Redesigning a minibinder for a PilT domain protein

The site on this target, a PilT protein domain protein from Actinomycetes, posed a problem of mixed chemistry. Its helices presented nonpolar proline, leucine and alanine side chains alongside an acidic glutamate, while its loops presented polar backbone groups and basic arginines. A binder had to cover the nonpolar surface without leaving polar groups stranded away from water. All structures here were computed, and every statement about binding is a prediction drawn from a modelled interface, with nothing measured.

Target sequence: MITRTVLLDTNALLWLTAAPNKMSPQVLELLATPSTELVVSAASAWEVSIKTNTGKLPGGQALLSVWDETISNLRAETIAIDSADAIMAGALPWPHRDPFDRMLITQAARRALTLATSDPIMIQGALSPTIDTRRDT

Starting minibinder, 67 residues: DDSFFYFLLAIYLLKRAASKNKKGRRDEAKRYLERARRIIKRIKDPELRRIIERVERRVFDEVYASQ

The two are predicted to dock like this:
């Protein structure tokens, strides 16, 4: 059957929590369904923190201030970054160099998670099944 | 505007209702479901409301599946 455990990439997390109207209605319904288990990585918290503090993420400070409550409200599991994650992410034979994207692909692959993302580069490079969160045009 | 906040809160309440029902805590599940229904009524964005109403209906059917 289709996997029920979904790792949200950082943008999918931002859309689900703060801009759900940007997400495909079908995917939004899937992610809102209780039988779908949601996973959020510490890599996303790190990415949001960096982008907020460099001025590249409007609204990021609000999310950071209520991060734990927001994740709890989604009933999402959190995953930490361990050394095996870091070693594999650093070594991926993938030309895309964004360390957060490399970490998310690695964590999804190592834990057999489906990766939800709107980024075609992530969909192309993923080592596990993906859900494309983009709305159809 | 407040639709996004109520949508997220409704997701939480529905996931809690389903979790409690799966654990056999049906009275708790019903309380979370009733709270979710009240929150859903506050969602003015029609697309978000329709989406969460479909999720709510499935949870309702599971919780009230007799006995």
């Amino acid at each position: 059957m289709i996997t029920r455990t979904v790792l949200l990439d950082t943008n999918a997390l931002l859309w689900l929590t703060a801009a759900p109207n940007k997400m495909s209605p079908q995917v939004l319904e899937l992610l809102a369904t209780p039988s779908t288990e949601l996973v959020v990585s510490a890599a996303s918290a790190w990415e949001v923190s960096i982008k907020t503090n460099t001025g590249k993420l409007p609204g990021g400070q609000a999310l950071l201030s209520v991060w734990d409550e927001t994740i709890s409200n989604l009933r999402a599991e959190t995953i930490a970054i361990d050394s095996a994650d870091a070693i594999m992410a650093g070594a991926l034979p993938w030309p895309h160099r964004d360390p957060f994207d490399r970490m998310l692909i690695t964590q999804a692959a190592r834990r057999a998670l489906t990766l939800a993302t709107s980024d075609p580069i992530m969909i192309q490079g993923a080592l596990s099944p993906t859900i494309d969160t983009r709305r159809d045009t | 505007d407040d639709s996004f906040f109520y949508f997220l809160l409704a997701i939480y309440l529905l996931k809690r209702a389903a979790s409690k029902n799966k654990k056999g805590r049906r009275d708790e599940a019903k309380r979370y479901l009733e709270r979710a229904r009240r929150i859903i009524k506050r969602i003015k964005d029609p697309e978000l409301r329709r989406i969460i109403e479909r999720v709510e209906r499935r949870v309702f059917d599971e919780v009230y599946a007799s006995q």

The binder met the target through its helices 1 and 3. Each mutant was made from the best design so far and compared with it.

1. R58H, in binder helix 3, made the modelled interaction weaker. Arg58 had formed a salt bridge with target Glu29 and a hydrogen bond to target Thr33, whereas His58 found no lasting partner. Histidine is shorter than arginine and mostly uncharged at neutral pH, which could explain why those contacts disappeared. A single replacement could not show whether the cost came from losing them or from introducing histidine. Arg58 was kept.

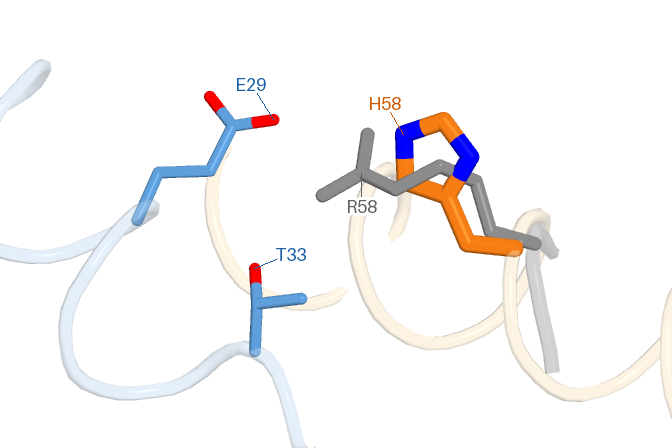
R58H is shown near target Glu29 and Thr33, with the old side chain in gray, the new one in orange and the target residues in blue. The close-ups each come from a single predicted structure, whose polar contacts are dashed; the text counts only contacts that most of the models share.

2. With R16M, in binder helix 1, the modelled interaction became stronger. Arg16 had sat close to target Arg75, putting positive charges side by side. Met16 instead rested against that arginine, and binder Tyr12 also came into contact with it. The gain probably came from exchanging repulsion for a neutral, flexible side chain able to lie along the hydrocarbon part of Arg75. R16M was carried forward.

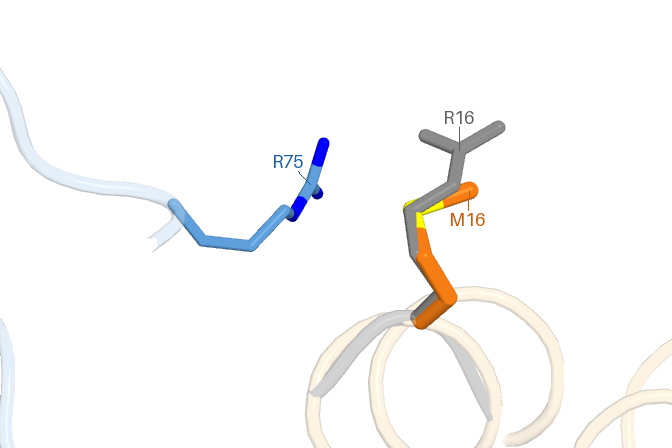
R16M is shown beside target Arg75.

3. K15M, in binder helix 1, left the modelled interaction much weaker. Lys15 had donated hydrogen bonds to the backbone of target Leu31, Thr33 and Thr36 while lying against target Pro34 and Arg75. With Met15, the binder could not be placed reliably on the target. Methionine has a similar shape but cannot donate hydrogen bonds to backbone carbonyls, so the polar tip of lysine appeared to be an anchor. The replacement was dropped.

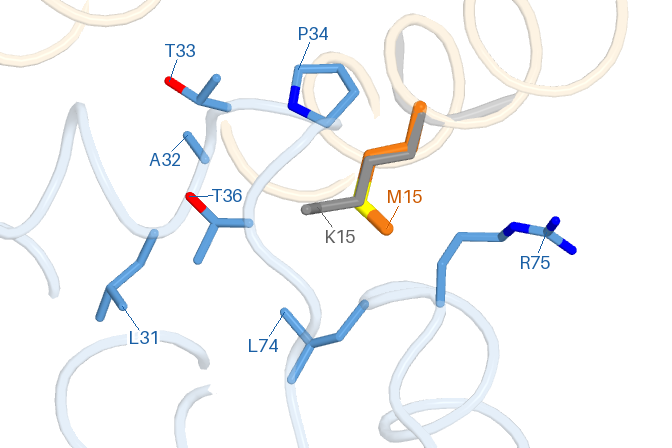
K15M is laid onto the earlier design's pose, among target residues including Leu31, Thr33, Pro34, Thr36 and Arg75.

4. After V55K, in binder helix 3, the modelled interaction was far weaker. Val55 had nestled against target Ala32, a pairing of small nonpolar side chains. The mutant gave no trustworthy arrangement of the complex, so its contacts could not be read. A long, charged lysine plausibly lacked both room and a compensating partner at this spot. Val55 stayed.

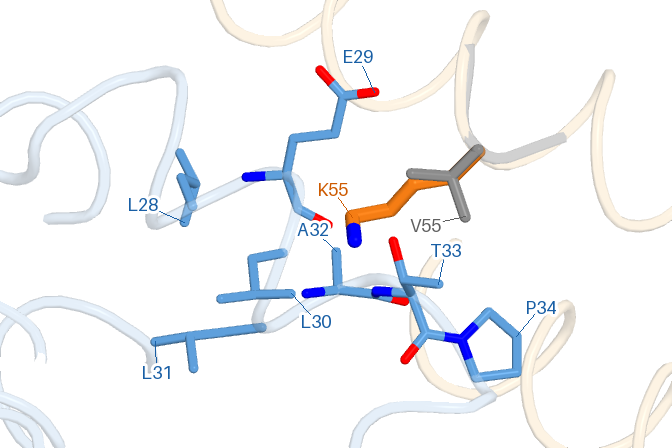
V55K is overlaid on the earlier design's pose, with target residues Leu28 through Pro34.

5. K15R strengthened the modelled interaction. Binder Arg15 preserved the hydrogen bonds to the backbone of target Leu31, Thr33 and Thr36, still lay against Pro34 and Arg75, and now also reached target Leu38. Elsewhere, binder Phe4 lost touch with target Ala18. Arginine is longer than lysine and ends in a broad, flat hydrogen-bond donor, which probably let it satisfy the same backbone while filling more of the site. K15R joined R16M in the best design so far.

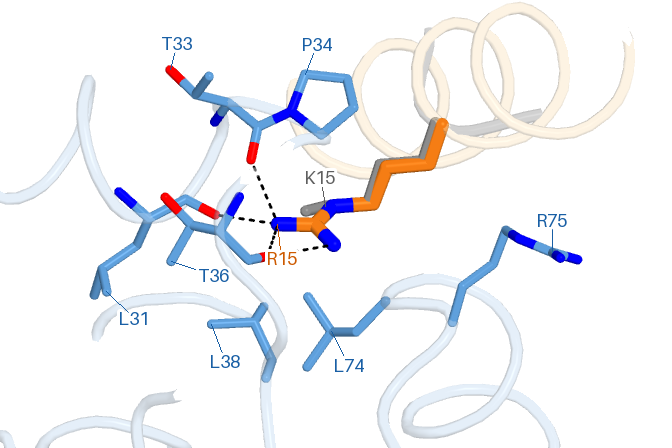
K15R is shown with target Leu31, Thr33, Pro34, Thr36, Leu38, Leu74 and Arg75.

6. F4M, near the start of binder helix 1, weakened the modelled interaction. Phe4 had covered target Ala19, Pro20 and Asn21, while Met4 touched Ala18 and Pro20. Binder Leu8 also lost its contact with target Leu74. Methionine may have altered how this end of the helix settled, although the result did not establish that the aromatic ring itself was needed. The mutant was set aside.

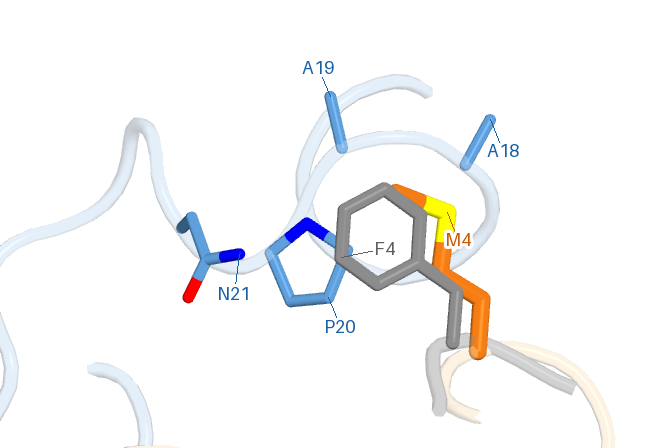
F4M is shown beside target Ala18, Ala19, Pro20 and Asn21.

7. I51V, in binder helix 3, left the modelled interaction about the same. Valine, one carbon smaller than isoleucine, met the same target residues: Pro25, Leu28 and Glu29. Binder Val55 gained a contact with target Glu29, and binder Arg58 lost its hydrogen bond to target Thr33. Either branched nonpolar side chain seemed able to cover this patch. With no clear gain, Ile51 remained.

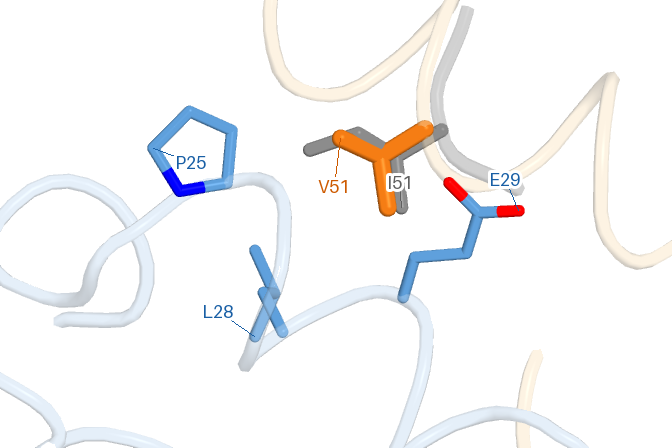
I51V is shown with target Pro25, Leu28 and Glu29.

8. The R58E mutant had a weaker modelled interaction. Arginine's salt bridge to target Glu29 and hydrogen bond to target Thr33 gave way to a glancing contact between binder Glu58 and Thr33. The replacement also brought a negative charge into the neighbourhood of Glu29, so repulsion may have mattered as well as any lost attraction. Arg58 was retained.

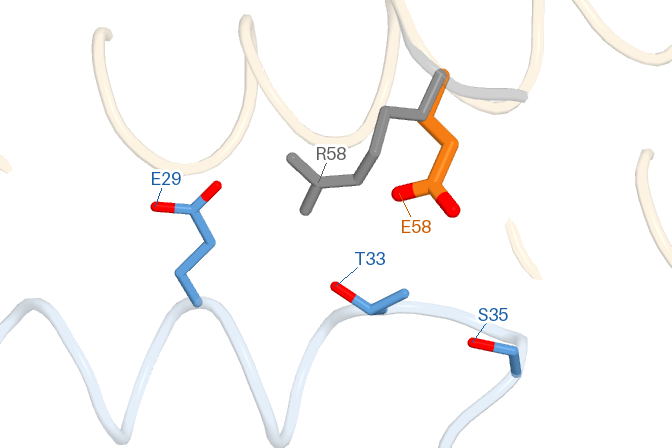
R58E is shown near target Glu29, Thr33 and Ser35.

9. V55Q made the modelled interaction much weaker. Where binder Val55 had rested on target Ala32, glutamine left the position of the whole binder uncertain. Because glutamine is neutral, charge alone could not account for the sensitivity of this position. Both glutamine and lysine are longer and more polar than valine, and either property might have been responsible. The replacement was discarded.

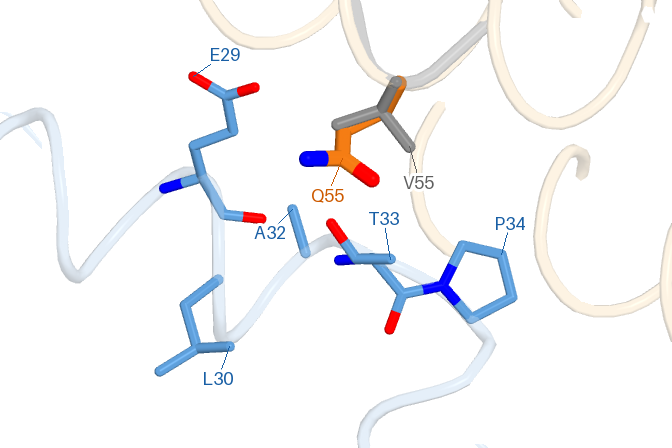
V55Q is laid onto the earlier design's pose, beside target Glu29, Leu30, Ala32, Thr33 and Pro34.

10. With V55S, the modelled interaction became far weaker. Binder Ser55 only grazed target Ala32, Thr33 and Pro34, in place of valine's steady contact with Ala32. Serine is small, so excess bulk could not be the common cause. Lysine, glutamine and serine all introduced polarity and removed valine's branched hydrocarbon surface, suggesting that this spot needed a snug nonpolar fit. Val55 was kept.

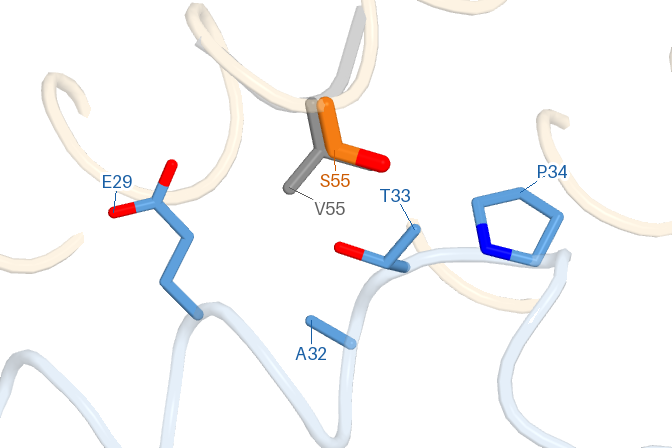
V55S is shown with target Glu29, Ala32, Thr33 and Pro34.

11. F4A produced a stronger modelled interaction. Binder Ala4 touched only target Pro20, giving up the contacts that phenylalanine had made with Ala19 and Asn21, so the contacts did not explain the gain. Alanine favors helix formation and takes little room, and it may have let this end of the binder sit more comfortably than either phenylalanine or methionine did. F4A was carried forward with K15R+R16M.

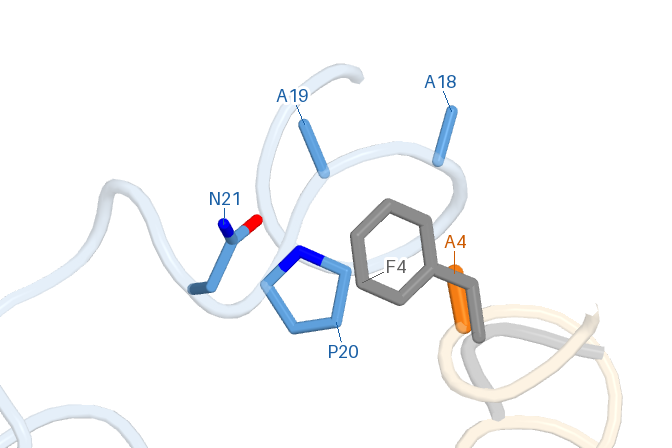
F4A is shown beside target Ala18, Ala19, Pro20 and Asn21.

12. A18S, in binder helix 1, left the modelled interaction essentially unchanged. Both the alanine and the serine lay against target Pro34, and the added hydroxyl found no hydrogen-bond partner on the target. Unlike binder position 55, this position apparently tolerated a small polar side chain. The binder kept its Ala18.

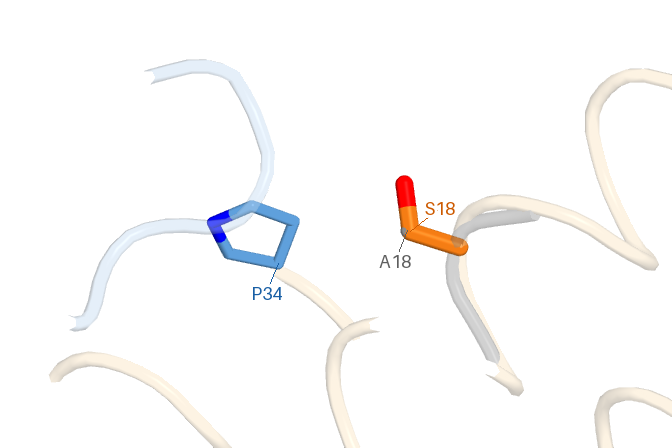
A18S is shown next to target Pro34.

13. R15K, which restored the starting residue, made the modelled interaction weaker. Binder Lys15 still hydrogen-bonded to the backbone of target Thr33 and Thr36 and touched Pro34 and Arg75. It lacked arginine's contact with target Leu38 and, in this model, the hydrogen bond to target Leu31. The preference for arginine thus held with either phenylalanine or alanine at binder position 4, supporting the inference that its reach and shape suited the site. Arg15 stayed.

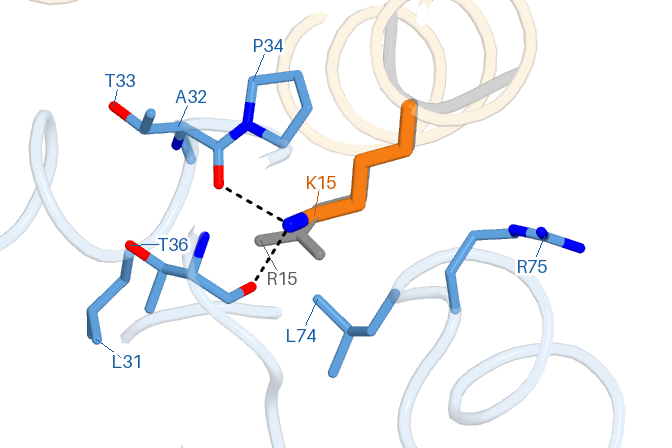
R15K is shown among target residues including Leu31, Thr33, Pro34, Thr36 and Arg75.

14. After L9E, in binder helix 1, the modelled interaction grew stronger. Neither Leu9 nor Glu9 made a persistent contact with the target, so the contacts offered no explanation. Glutamate might have suited the local environment of a binder rich in lysine and arginine, or acted through longer-range electrostatics, but both ideas were conjecture. L9E entered the best design so far.

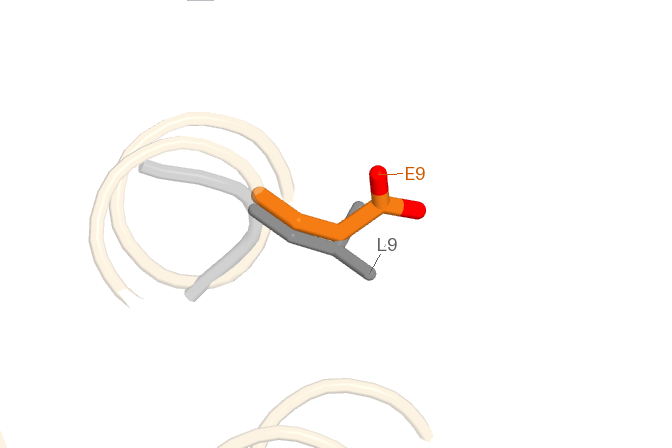
L9E is shown with no target residue close enough to be drawn.

15. F7L, in binder helix 1, made no appreciable difference to the modelled interaction. Leu7 covered target Pro20 and Leu28, as Phe7 had. This nonpolar patch seemed to accept a sizeable hydrophobic side chain whether or not it was aromatic. Phe7 was retained.

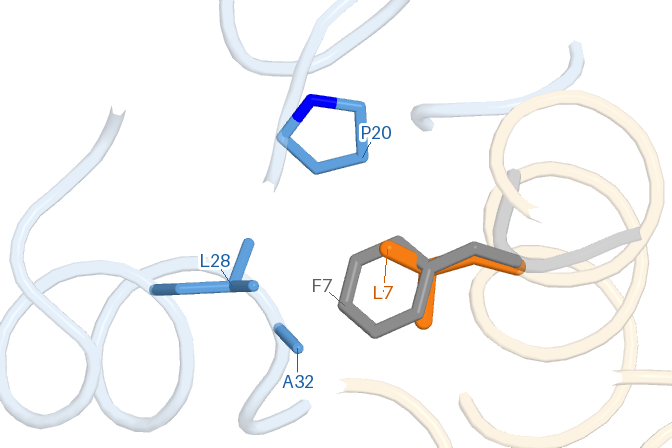
F7L is shown with target Pro20, Leu28 and Ala32.

16. With R58G, the modelled interaction held roughly steady. Binder Gly58 made no lasting contact, so the salt bridge to target Glu29 and the hydrogen bond to target Thr33 were lost at little apparent cost. Their loss was therefore an incomplete explanation for R58H and R58E. Histidine and glutamate may have brought penalties of their own, or the replacements adopted since may have made Arg58 less important. The best design so far kept its arginine.

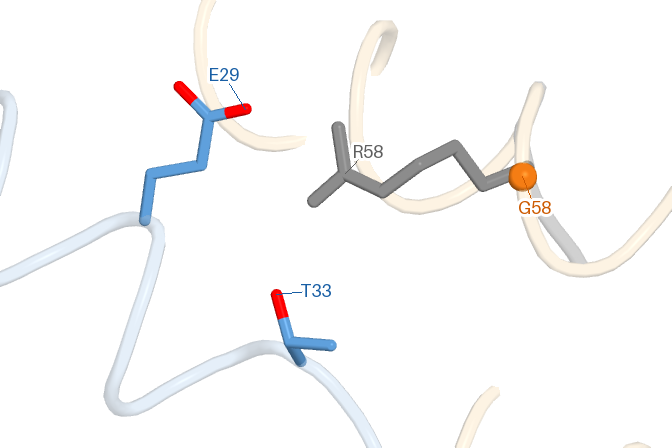
R58G is shown near target Glu29 and Thr33.

The best design overall carried F4A+L9E+K15R+R16M. Its modelled interaction was much stronger than that of the starting design, and its interface was predicted with confidence.

Final sequence: DDSAFYFLEAIYLLRMAASKNKKGRRDEAKRYLERARRIIKRIKDPELRRIIERVERRVFDEVYASQ

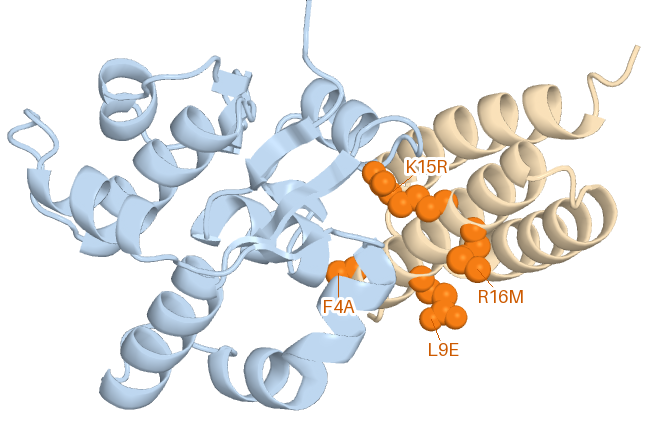
The whole final complex is shown with the target in pale blue, the binder in pale orange and the side chains of F4A+L9E+K15R+R16M as orange spheres.

Against this target, the predictions favored a binder anchored at its positions 15 and 55. Position 15 called for a long, positively charged hydrogen-bond donor facing the backbone of target Leu31, Thr33 and Thr36, with arginine preferred to lysine. Position 55 called for a compact nonpolar side chain, here valine, against target Ala32. The predictions also favored neutral methionine at binder position 16 beside target Arg75, small alanine at position 4 beside target Pro20 and, for unclear reasons, glutamate at position 9.

Binder positions 7 and 51 supplied nonpolar cover around target Pro20, Pro25 and Leu28, and each accepted a somewhat smaller hydrophobic residue. Binder position 18 tolerated serine, and position 58 tolerated glycine despite losing its salt bridge. The predictions argued most strongly against removing the donor at binder position 15 or putting a polar side chain at 55. They also disfavored arginine at 16, bulky side chains at 4, and histidine or glutamate at 58.